# Mutating a nanobody against a galectin-1-like protein

The target is a galectin-1-like protein from Dromiciops gliroides.

Target sequence: MPMKTVFQKLNLQPGEHMKILGDIPPDAKHFRFCLGKDEINFALHFNPRFNAYGDTKLIICTSREDAICFKSQKETHFPFVPGSRVEVGIIFEGSHFTMRLPDGFQFTYPNYLNFNKIDFFGIGGDFNLKMLDFE

Starting nanobody, numbered sequentially along the chain: EVQLVESGGGLVQPGGSLRLSCAASGGTSGNLGLGWFRQAPGKEREFVAAIFSKRGVEAYADSVKGRFTISADNSKNTAYLQMNSLKPEDTAVYYCAKMNFKSLYDWGQGTLVTVSS

Modelled complex:
């Protein structure tokens, strides 16, 4: 499934923070933020699922190497509401990513591919980008 | 306070080209990023393209990739959107924005692009 928006040559370094603001459509099924090297190599595939792939209100994080997903992690805290505008923070810490959810809840996902920078950021699914900022 | 002035809109036939300009002025230099959004009648404002000049990063919505090119002149705090191969579905009011949270909801008046035969 193609990405709605792609940022390349991002050169995101350890310690840098992305703040992402967007609108979730009222009929949203899922959306994804993909961070990594390119379109088939993601250190982080952050995938909130409202109702998709047999999951209901569940966040799935995976890694992807040469288009093959692995190291799935589930997060059941799901503060995303269809039809709302949400802010998500993603901090590339180097060894891991820290996700800041709209209600302030945080969790981490390891950088299993050990990328030393993030050059690719893709947005897909049911998420309409409204603002992006780098802290 | 940052003021953004969009220009370059107009009426064009399908397949034609237009270049939009977004000039930023005021207290903030153009060192963060500038973006283009558009709003068609009866639709929500949607992301089109962004440039973060200091990082050397450009991004495009899938619907315009390959047809639109964003660029910047940092000395003038101005971003440009070159729109080629225009289609009727590109008809919208185009808005420029600073890509940071301080400028959230501080949109200009926009510039109308109409693509029709």
């Amino acid at each position: 499934m193609p990405m709605k928006t792609v940022f390349q040559k991002l050169n995101l370094q350890p310690g840098e923070h992305m703040k992402i603001l967007g609108d979730i459509p009222p009929d949203a099924k899922h959306f994804r933020f993909c961070l990594g090297k390119d379109e088939i190599n993601f250190a982080l595939h952050f995938n909130p699922r409202f109702n998709a792939y047999g999951d209901t209100k569940l966040i799935i994080c995976t890694s992807r190497e040469d288009a093959i997903c692995f190291k799935s992690q589930k997060e059941t805290h799901f503060p995303f509401v269809p039809g709302s505008r949400v802010e998500v923070g993603i901090i590339f810490e180097g060894s891991h990513f820290t996700m800041r959810l709209p209600d302030g809840f945080q969790f981490t996902y390891p950088n299993y591919l050990n990328f030393n920078k993030i050059d690719f950021f893709g947005i897909g699914g049911d998420f309409n980008l409204k603002m992006l900022d780098f802290e | 306070e940052v003021q953004l002035v969009e220009s370059g809109g107009g009426l064009v036939q399908p397949g034609g080209s237009l270049r939009l300009s977004c000039a930023a002025s005021g207290g903030t230099s153009g060192n963060l990023g500038l973006g283009w959004f558009r709003q068609a009648p009866g639709k929500e404002r949607e992301f089109v393209a962004a440039i973060f000049s200091k990082r050397g990063v450009e991004a495009y919505a899938d619907s315009v990739k390959g047809r639109f090119t964003i660029s910047a002149d940092n000395s003038k705090n101005t971003a440009y959107l070159q729109m080629n191969s225009l289609k009727p579905e590109d008809t919208a009011v185009y808005y420029c924005a600073k890509m940071n949270f301080k400028s959230l909801y501080d949109w200009g008046q926009g510039t109308l692009v109409t693509v029709s035969s």

All structures and binding outcomes here come from computation, and none has been measured.

## V57T+A59D+K98R

Problem: In the binder's CDR2, Val57 rests on target Phe7 and Leu10, and Ala59 on Phe7. In CDR3, Lys98 grazes target Met131. Is V57T+A59D+K98R predicted to attach better than the reference, our best design so far and for now the starting nanobody?

Solution: No, it is predicted to attach far less well, and no reliable pose emerges. A charged aspartate against the phenylalanine ring could be costly, but three simultaneous mutations leave the cause open.

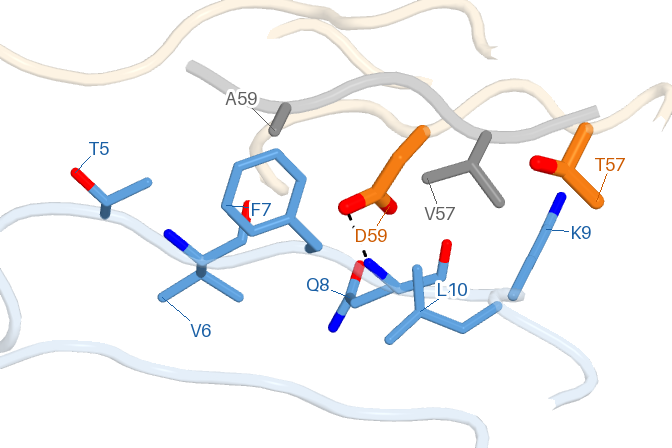
V57T and A59D beside target Phe7 and Leu10, with old side chains gray, new ones orange and target residues blue. The close-ups each come from a single predicted structure, whose polar contacts are dashed; a bond that most other predictions lack is treated as absent in the text.

## N100T

Problem: The binder's Asn100, in CDR3, lightly touches target Met131, Leu132 and Asp133. Rank N100T against the reference: which is predicted to bind more strongly?

Solution: The reference does, and the mutant's placement is uncertain. Such light contacts explain little, though asparagine may support a loop shape that threonine does not.

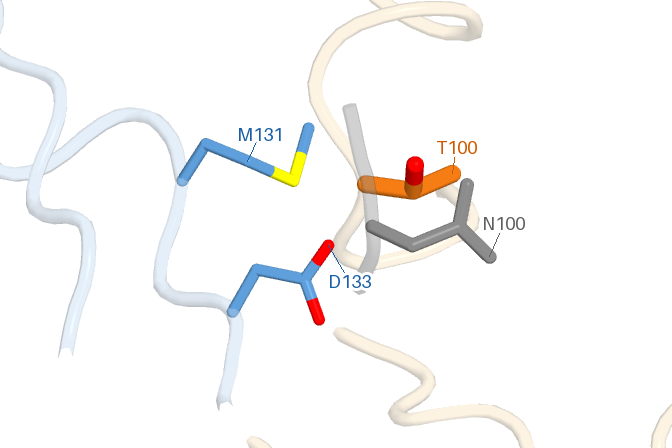
N100T beside target Met131 and Asp133.

## N100M

Problem: Would you expect N100M, which puts a longer, nonpolar side chain at that same light contact with target Met131 to Asp133, to loosen the binder's hold?

Solution: Yes, the predicted hold loosens, again without a dependable pose. A small polar replacement and a long greasy one both fall short, suggesting that something particular to asparagine suits this loop.

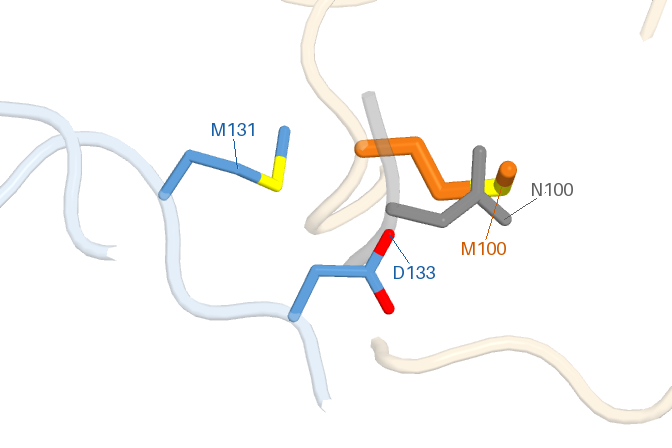
N100M beside target Met131 and Asp133.

## Y105W

Problem: The binder's Tyr105, in CDR3, hydrogen-bonds to target Arg85. Is the Y105W mutant predicted to be a stronger binder?

Solution: No, it is predicted to bind about as well, so the reference stays. Tryptophan makes no lasting target contact. Among other shifts, binder Met99 gains a backbone hydrogen bond with target Leu132, while binder Leu104 leaves target Leu21. The bond to Arg85 appears dispensable.

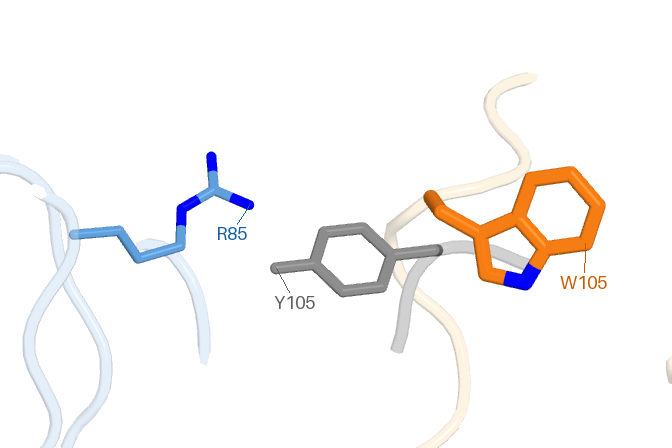
Y105W beside target Arg85.

## F52L+N100V+F101R

Problem: The binder's Phe52, in CDR2, lies against target Phe7, Leu132 and Phe134. Asn100 brushes target Met131 to Asp133. Binder Phe101, in CDR3, contacts target Lys19, Leu21, Glu87, Met131 and Asp133, with a backbone hydrogen bond to the last. After F52L+N100V+F101R, does the modelled binder attach better?

Solution: No, it attaches far less well in the model, with no trustworthy pose. Losing Asn100 is already a suspect, and leucine may cover the hydrophobic patch poorly, but no mutation can be singled out.

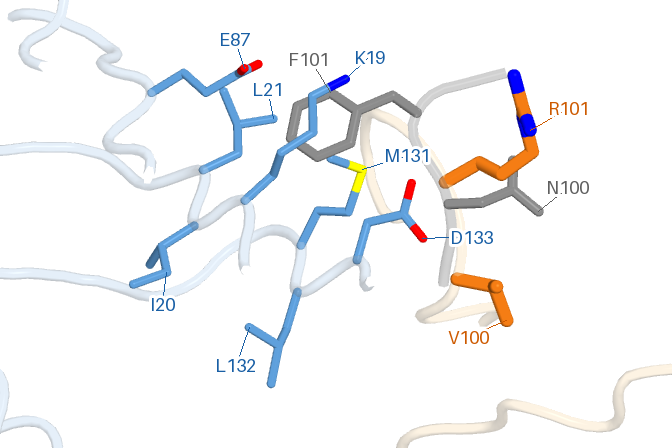
F101R and N100V near target Lys19, Leu21, Glu87, Met131 and Asp133.

## M99F

Problem: The binder's Met99, in CDR3, sits against target Met131. Between M99F and the reference, which has the stronger predicted binding?

Solution: The reference has, and the mutant cannot be placed with confidence. Both side chains are hydrophobic, so shape may be the issue: a rigid ring cannot adapt as methionine does.

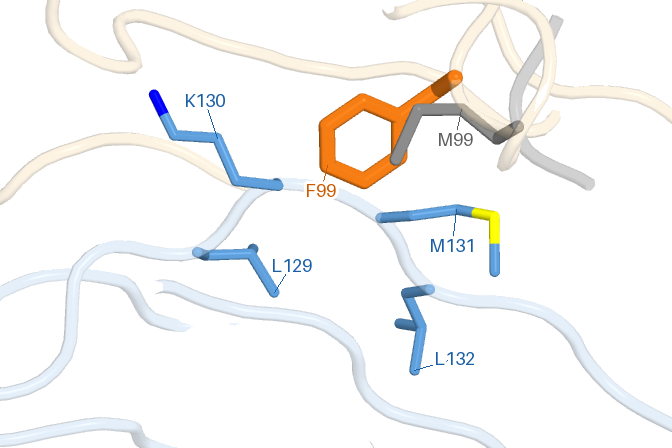
M99F beside target Leu129, Lys130, Met131 and Leu132.

## R55L

Problem: The binder's Arg55, in CDR2, forms a salt bridge with target Glu16, hydrogen-bonds to the Leu10 backbone and leans on Phe134. Would you expect R55L to loosen the hold?

Solution: Yes, the predicted hold loosens greatly, and no convincing pose remains. Leucine can supply neither the charge nor the side-chain hydrogen bonds, which probably anchor this loop.

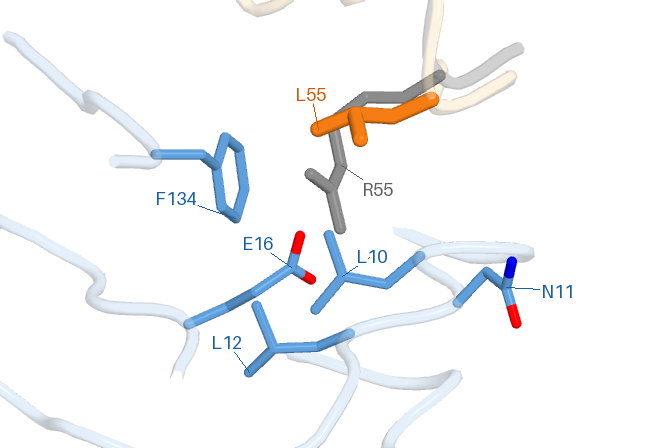
R55L near target Leu10, Glu16 and Phe134.

## F101Q

Problem: The binder's Phe101 spans target Lys19, Leu21, Glu87, Met131 and Asp133, and its backbone bonds to Asp133. Is F101Q a stronger binder in the prediction?

Solution: Yes, it is predicted to be stronger and becomes the reference. Yet glutamine only skims target Met131. An unfavorable approach of binder Glu44 to target Asp23 disappears, but it also does so with Y105W, to no benefit. The contacts do not explain the gain; perhaps a phenyl ring sits poorly among so many charged groups.

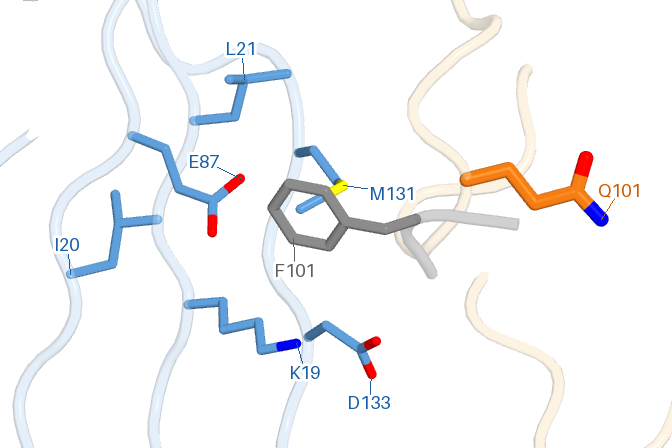
F101Q near target Lys19, Leu21, Glu87, Met131 and Asp133.

## Y105Q

Problem: In the new reference, binder Tyr105 only brushes target Arg85. Is the binder predicted to attach better after Y105Q?

Solution: No, the prediction is about as before, and tyrosine stays. Glutamine makes faint contact with target Lys130 and Met131, while binder Lys102 comes near the similarly charged target Lys19. With both tryptophan and glutamine tolerated, position 105 seems to contribute little.

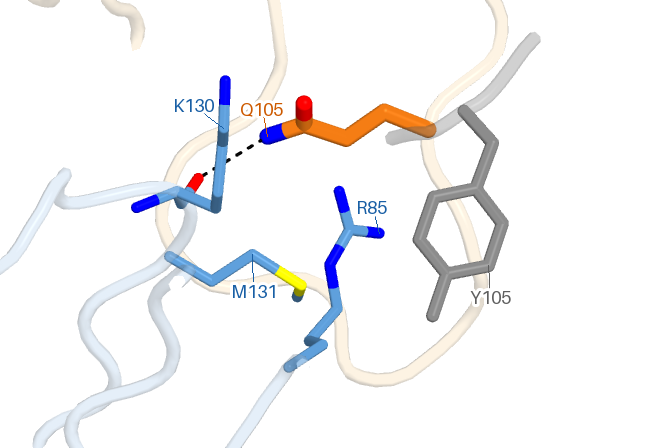
Y105Q near target Arg85, Lys130 and Met131.

## F52I+M99F+Y105G

Problem: Binder Phe52 covers target Phe7, Leu132 and Phe134. Binder Met99 rests on target Met131 and now pairs backbones with Leu132, while binder Tyr105 grazes target Arg85. Rank F52I+M99F+Y105G against the reference: which should bind more strongly?

Solution: The reference is predicted to bind more strongly. Binder Phe99 keeps the backbone bond and spreads over target Phe7 and Leu129 to Leu132, but Ile52 retains only target Phe134. Binder Gly105 has no stable contact, and Leu104 loses target Met131. The causes are entangled, although M99F is also unfavorable alone. More contacts at one position need not make a better design.

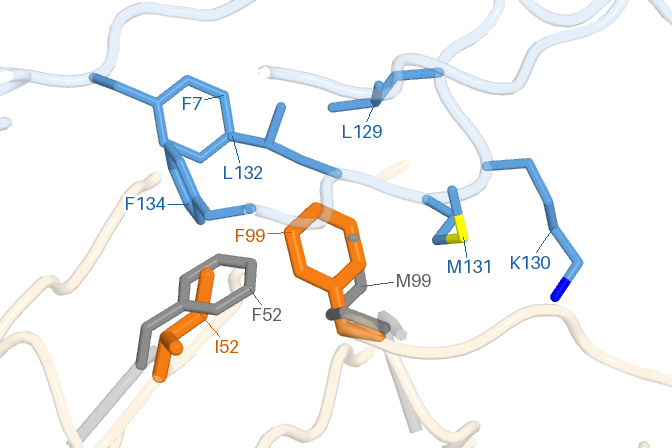
M99F and F52I near target Phe7, Leu129, Met131, Leu132 and Phe134.

## N31D+E58T+K102R

Problem: The binder's Asn31, in CDR1, has no persistent target contact. Its Glu58, in CDR2, skims target Val6, Phe7 and Gln8, and its Lys102, in CDR3, skims target Met131. Would you expect N31D+E58T+K102R to loosen the hold?

Solution: No, the predicted hold tightens, and all three mutations enter the reference. Binder Arg102 forms a salt bridge with target Glu87 and lies against Met131, while Asp31 and Thr58 behave much like their predecessors. Binder Met99 gains target Leu129, and Leu104 loses target Met131. The salt bridge is a tempting explanation, but this mutant does not isolate it.

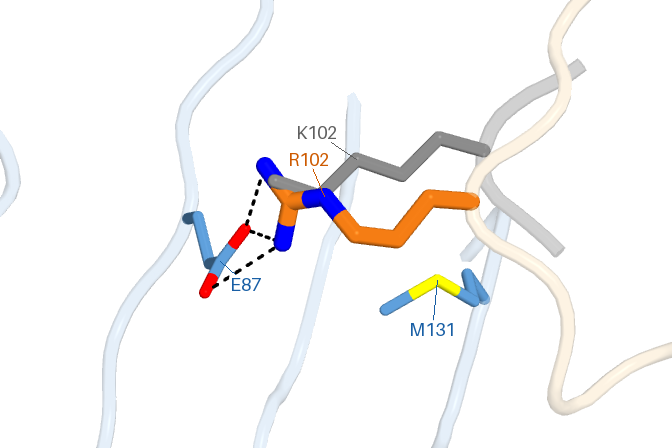
K102R beside target Glu87 and Met131.

## V57T

Problem: The binder's Val57 still rests on target Phe7 and Leu10. Is the V57T mutant predicted to be a stronger binder?

Solution: Yes, it is predicted to be far stronger and becomes the reference. Threonine keeps both contacts, adds target Lys9 and hydrogen-bonds to its backbone. Binder Thr58 also gains a backbone hydrogen bond with target Gln8, though binder Met99 loses target Leu129. Threonine probably succeeds by adding a hydroxyl while preserving valine's branched shape. This casts suspicion on A59D or K98R in the first mutant, although the surrounding sequence has since changed.

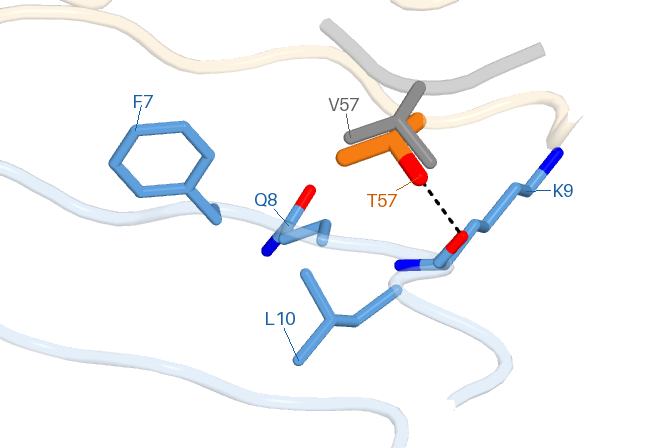
V57T beside target Phe7, Gln8, Lys9 and Leu10.

## R102Q

Problem: The binder's Arg102 pairs with target Glu87 and touches Met131, but also lies near the positive Lys19. Does the modelled binder attach better after R102Q?

Solution: No, it attaches about as before in the model, and arginine stays. Glutamine only grazes target Glu87 and Met131. Losing attraction and repulsion together may roughly cancel, which weakens the case for crediting the earlier gain to the salt bridge.

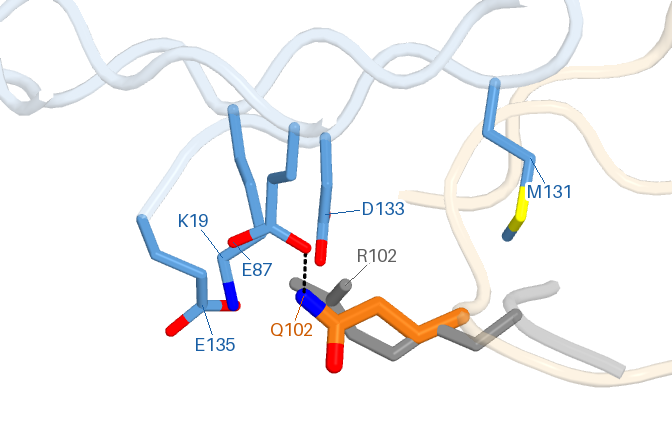
R102Q near target Lys19, Glu87 and Met131.

## T57N

Problem: The binder's Thr57 nestles against target Phe7, Lys9 and Leu10 and hydrogen-bonds to the Lys9 backbone. Which is predicted to bind more strongly, T57N or the reference?

Solution: The reference, by a wide margin. Asparagine still touches target Lys9 and Leu10 but loses both Phe7 and the hydrogen bond. Polarity alone seems insufficient: the site apparently rewards threonine's arrangement of methyl and hydroxyl groups.

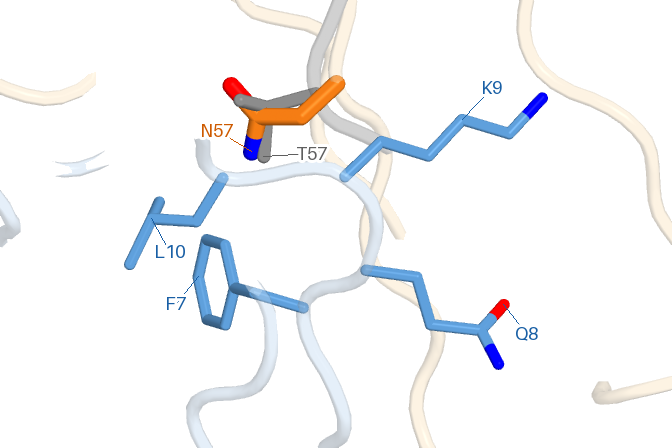
T57N beside target Phe7, Lys9 and Leu10.

## R55W

Problem: The binder's Arg55 now hydrogen-bonds to the backbones of target Leu10 and Asn11, while keeping its Glu16 salt bridge and Phe134 contact. Would you expect R55W to loosen the hold?

Solution: Yes, the predicted hold loosens. Tryptophan lies across target Leu10, Asn11, Leu12, Glu16 and Phe134 without arginine's polar bonds, and binder Thr57 loses its packing against target Lys9. New salt bridges, from binder Lys54 to target Glu16 and binder Lys65 to target Glu39, do not make up the difference. As with leucine, hydrophobic surface seems a poor substitute for arginine's bonds.

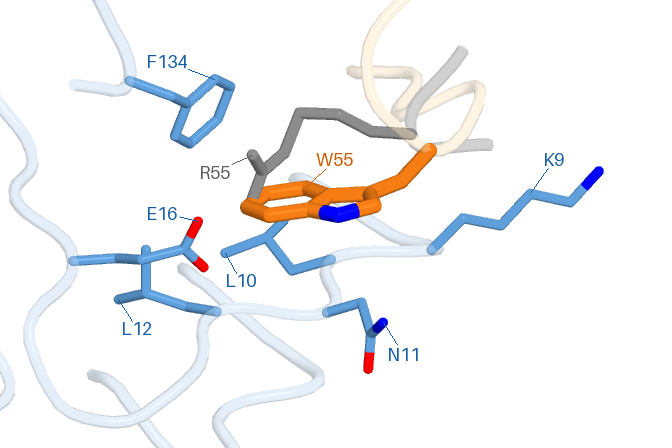
R55W near target Leu10, Asn11, Leu12, Glu16 and Phe134.

## R102Y

Problem: The binder's Arg102 still bridges to target Glu87, rests on Met131 and neighbors Lys19. Is R102Y predicted to make a stronger binder?

Solution: No, it is predicted to bind about as well, so the reference stands. Tyrosine keeps the contact with target Met131 and gives up both charge interactions. Position 102 appears to accept quite different side chains.

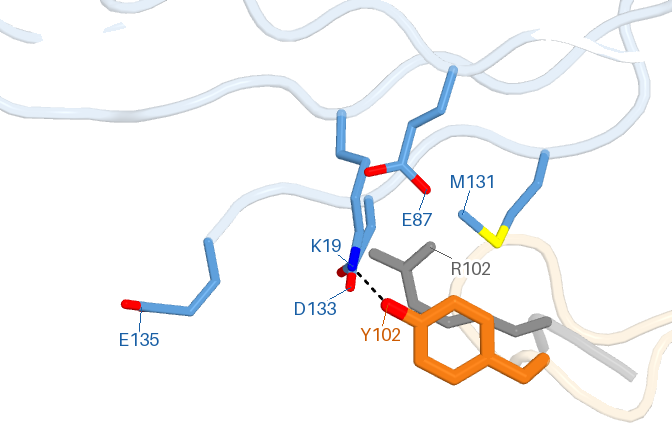
R102Y near target Lys19, Glu87 and Met131.

## What this target wants from a binder

The best design carries N31D+V57T+E58T+F101Q+K102R. It has a confidently modelled interface and is predicted to bind far better than the starting nanobody.

Final sequence: EVQLVESGGGLVQPGGSLRLSCAASGGTSGDLGLGWFRQAPGKEREFVAAIFSKRGTTAYADSVKGRFTISADNSKNTAYLQMNSLKPEDTAVYYCAKMNQRSLYDWGQGTLVTVSS

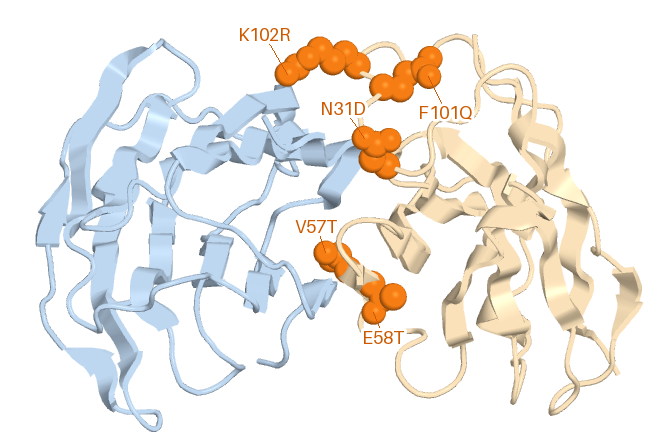
The final complex, with the target pale blue, the binder pale orange and side chains that differ from the start as orange spheres.

The predictions favor a binder that lies along two target strands. On the first, binder Thr58, Tyr60 and Asp62 pair backbones with target Gln8, Val6 and Lys4. On the second, binder Met99 pairs with target Leu132, while framework Phe37 and Arg45 meet target Lys130. Binder Phe47 adds contact with target Thr5 and Leu129.

The clearest side-chain preferences are in CDR2. Position 57 favors threonine, which both packs against target Phe7 and bonds to the Lys9 backbone. Position 55 favors arginine, which reaches target Glu16 and the Leu10 and Asn11 backbones. Phenylalanine at 52, against target Leu132 and Phe134, and a small alanine at 59, against target Phe7, look worth keeping, though neither is tested alone.

In CDR3, the predictions favor methionine at 99, asparagine at 100 and glutamine over phenylalanine at 101, while positions 102 and 105 are permissive. They argue against hydrophobic replacements at 55, asparagine at 57, phenylalanine at 99 and replacing Asn100, and against judging a mutation by how much of the target it touches.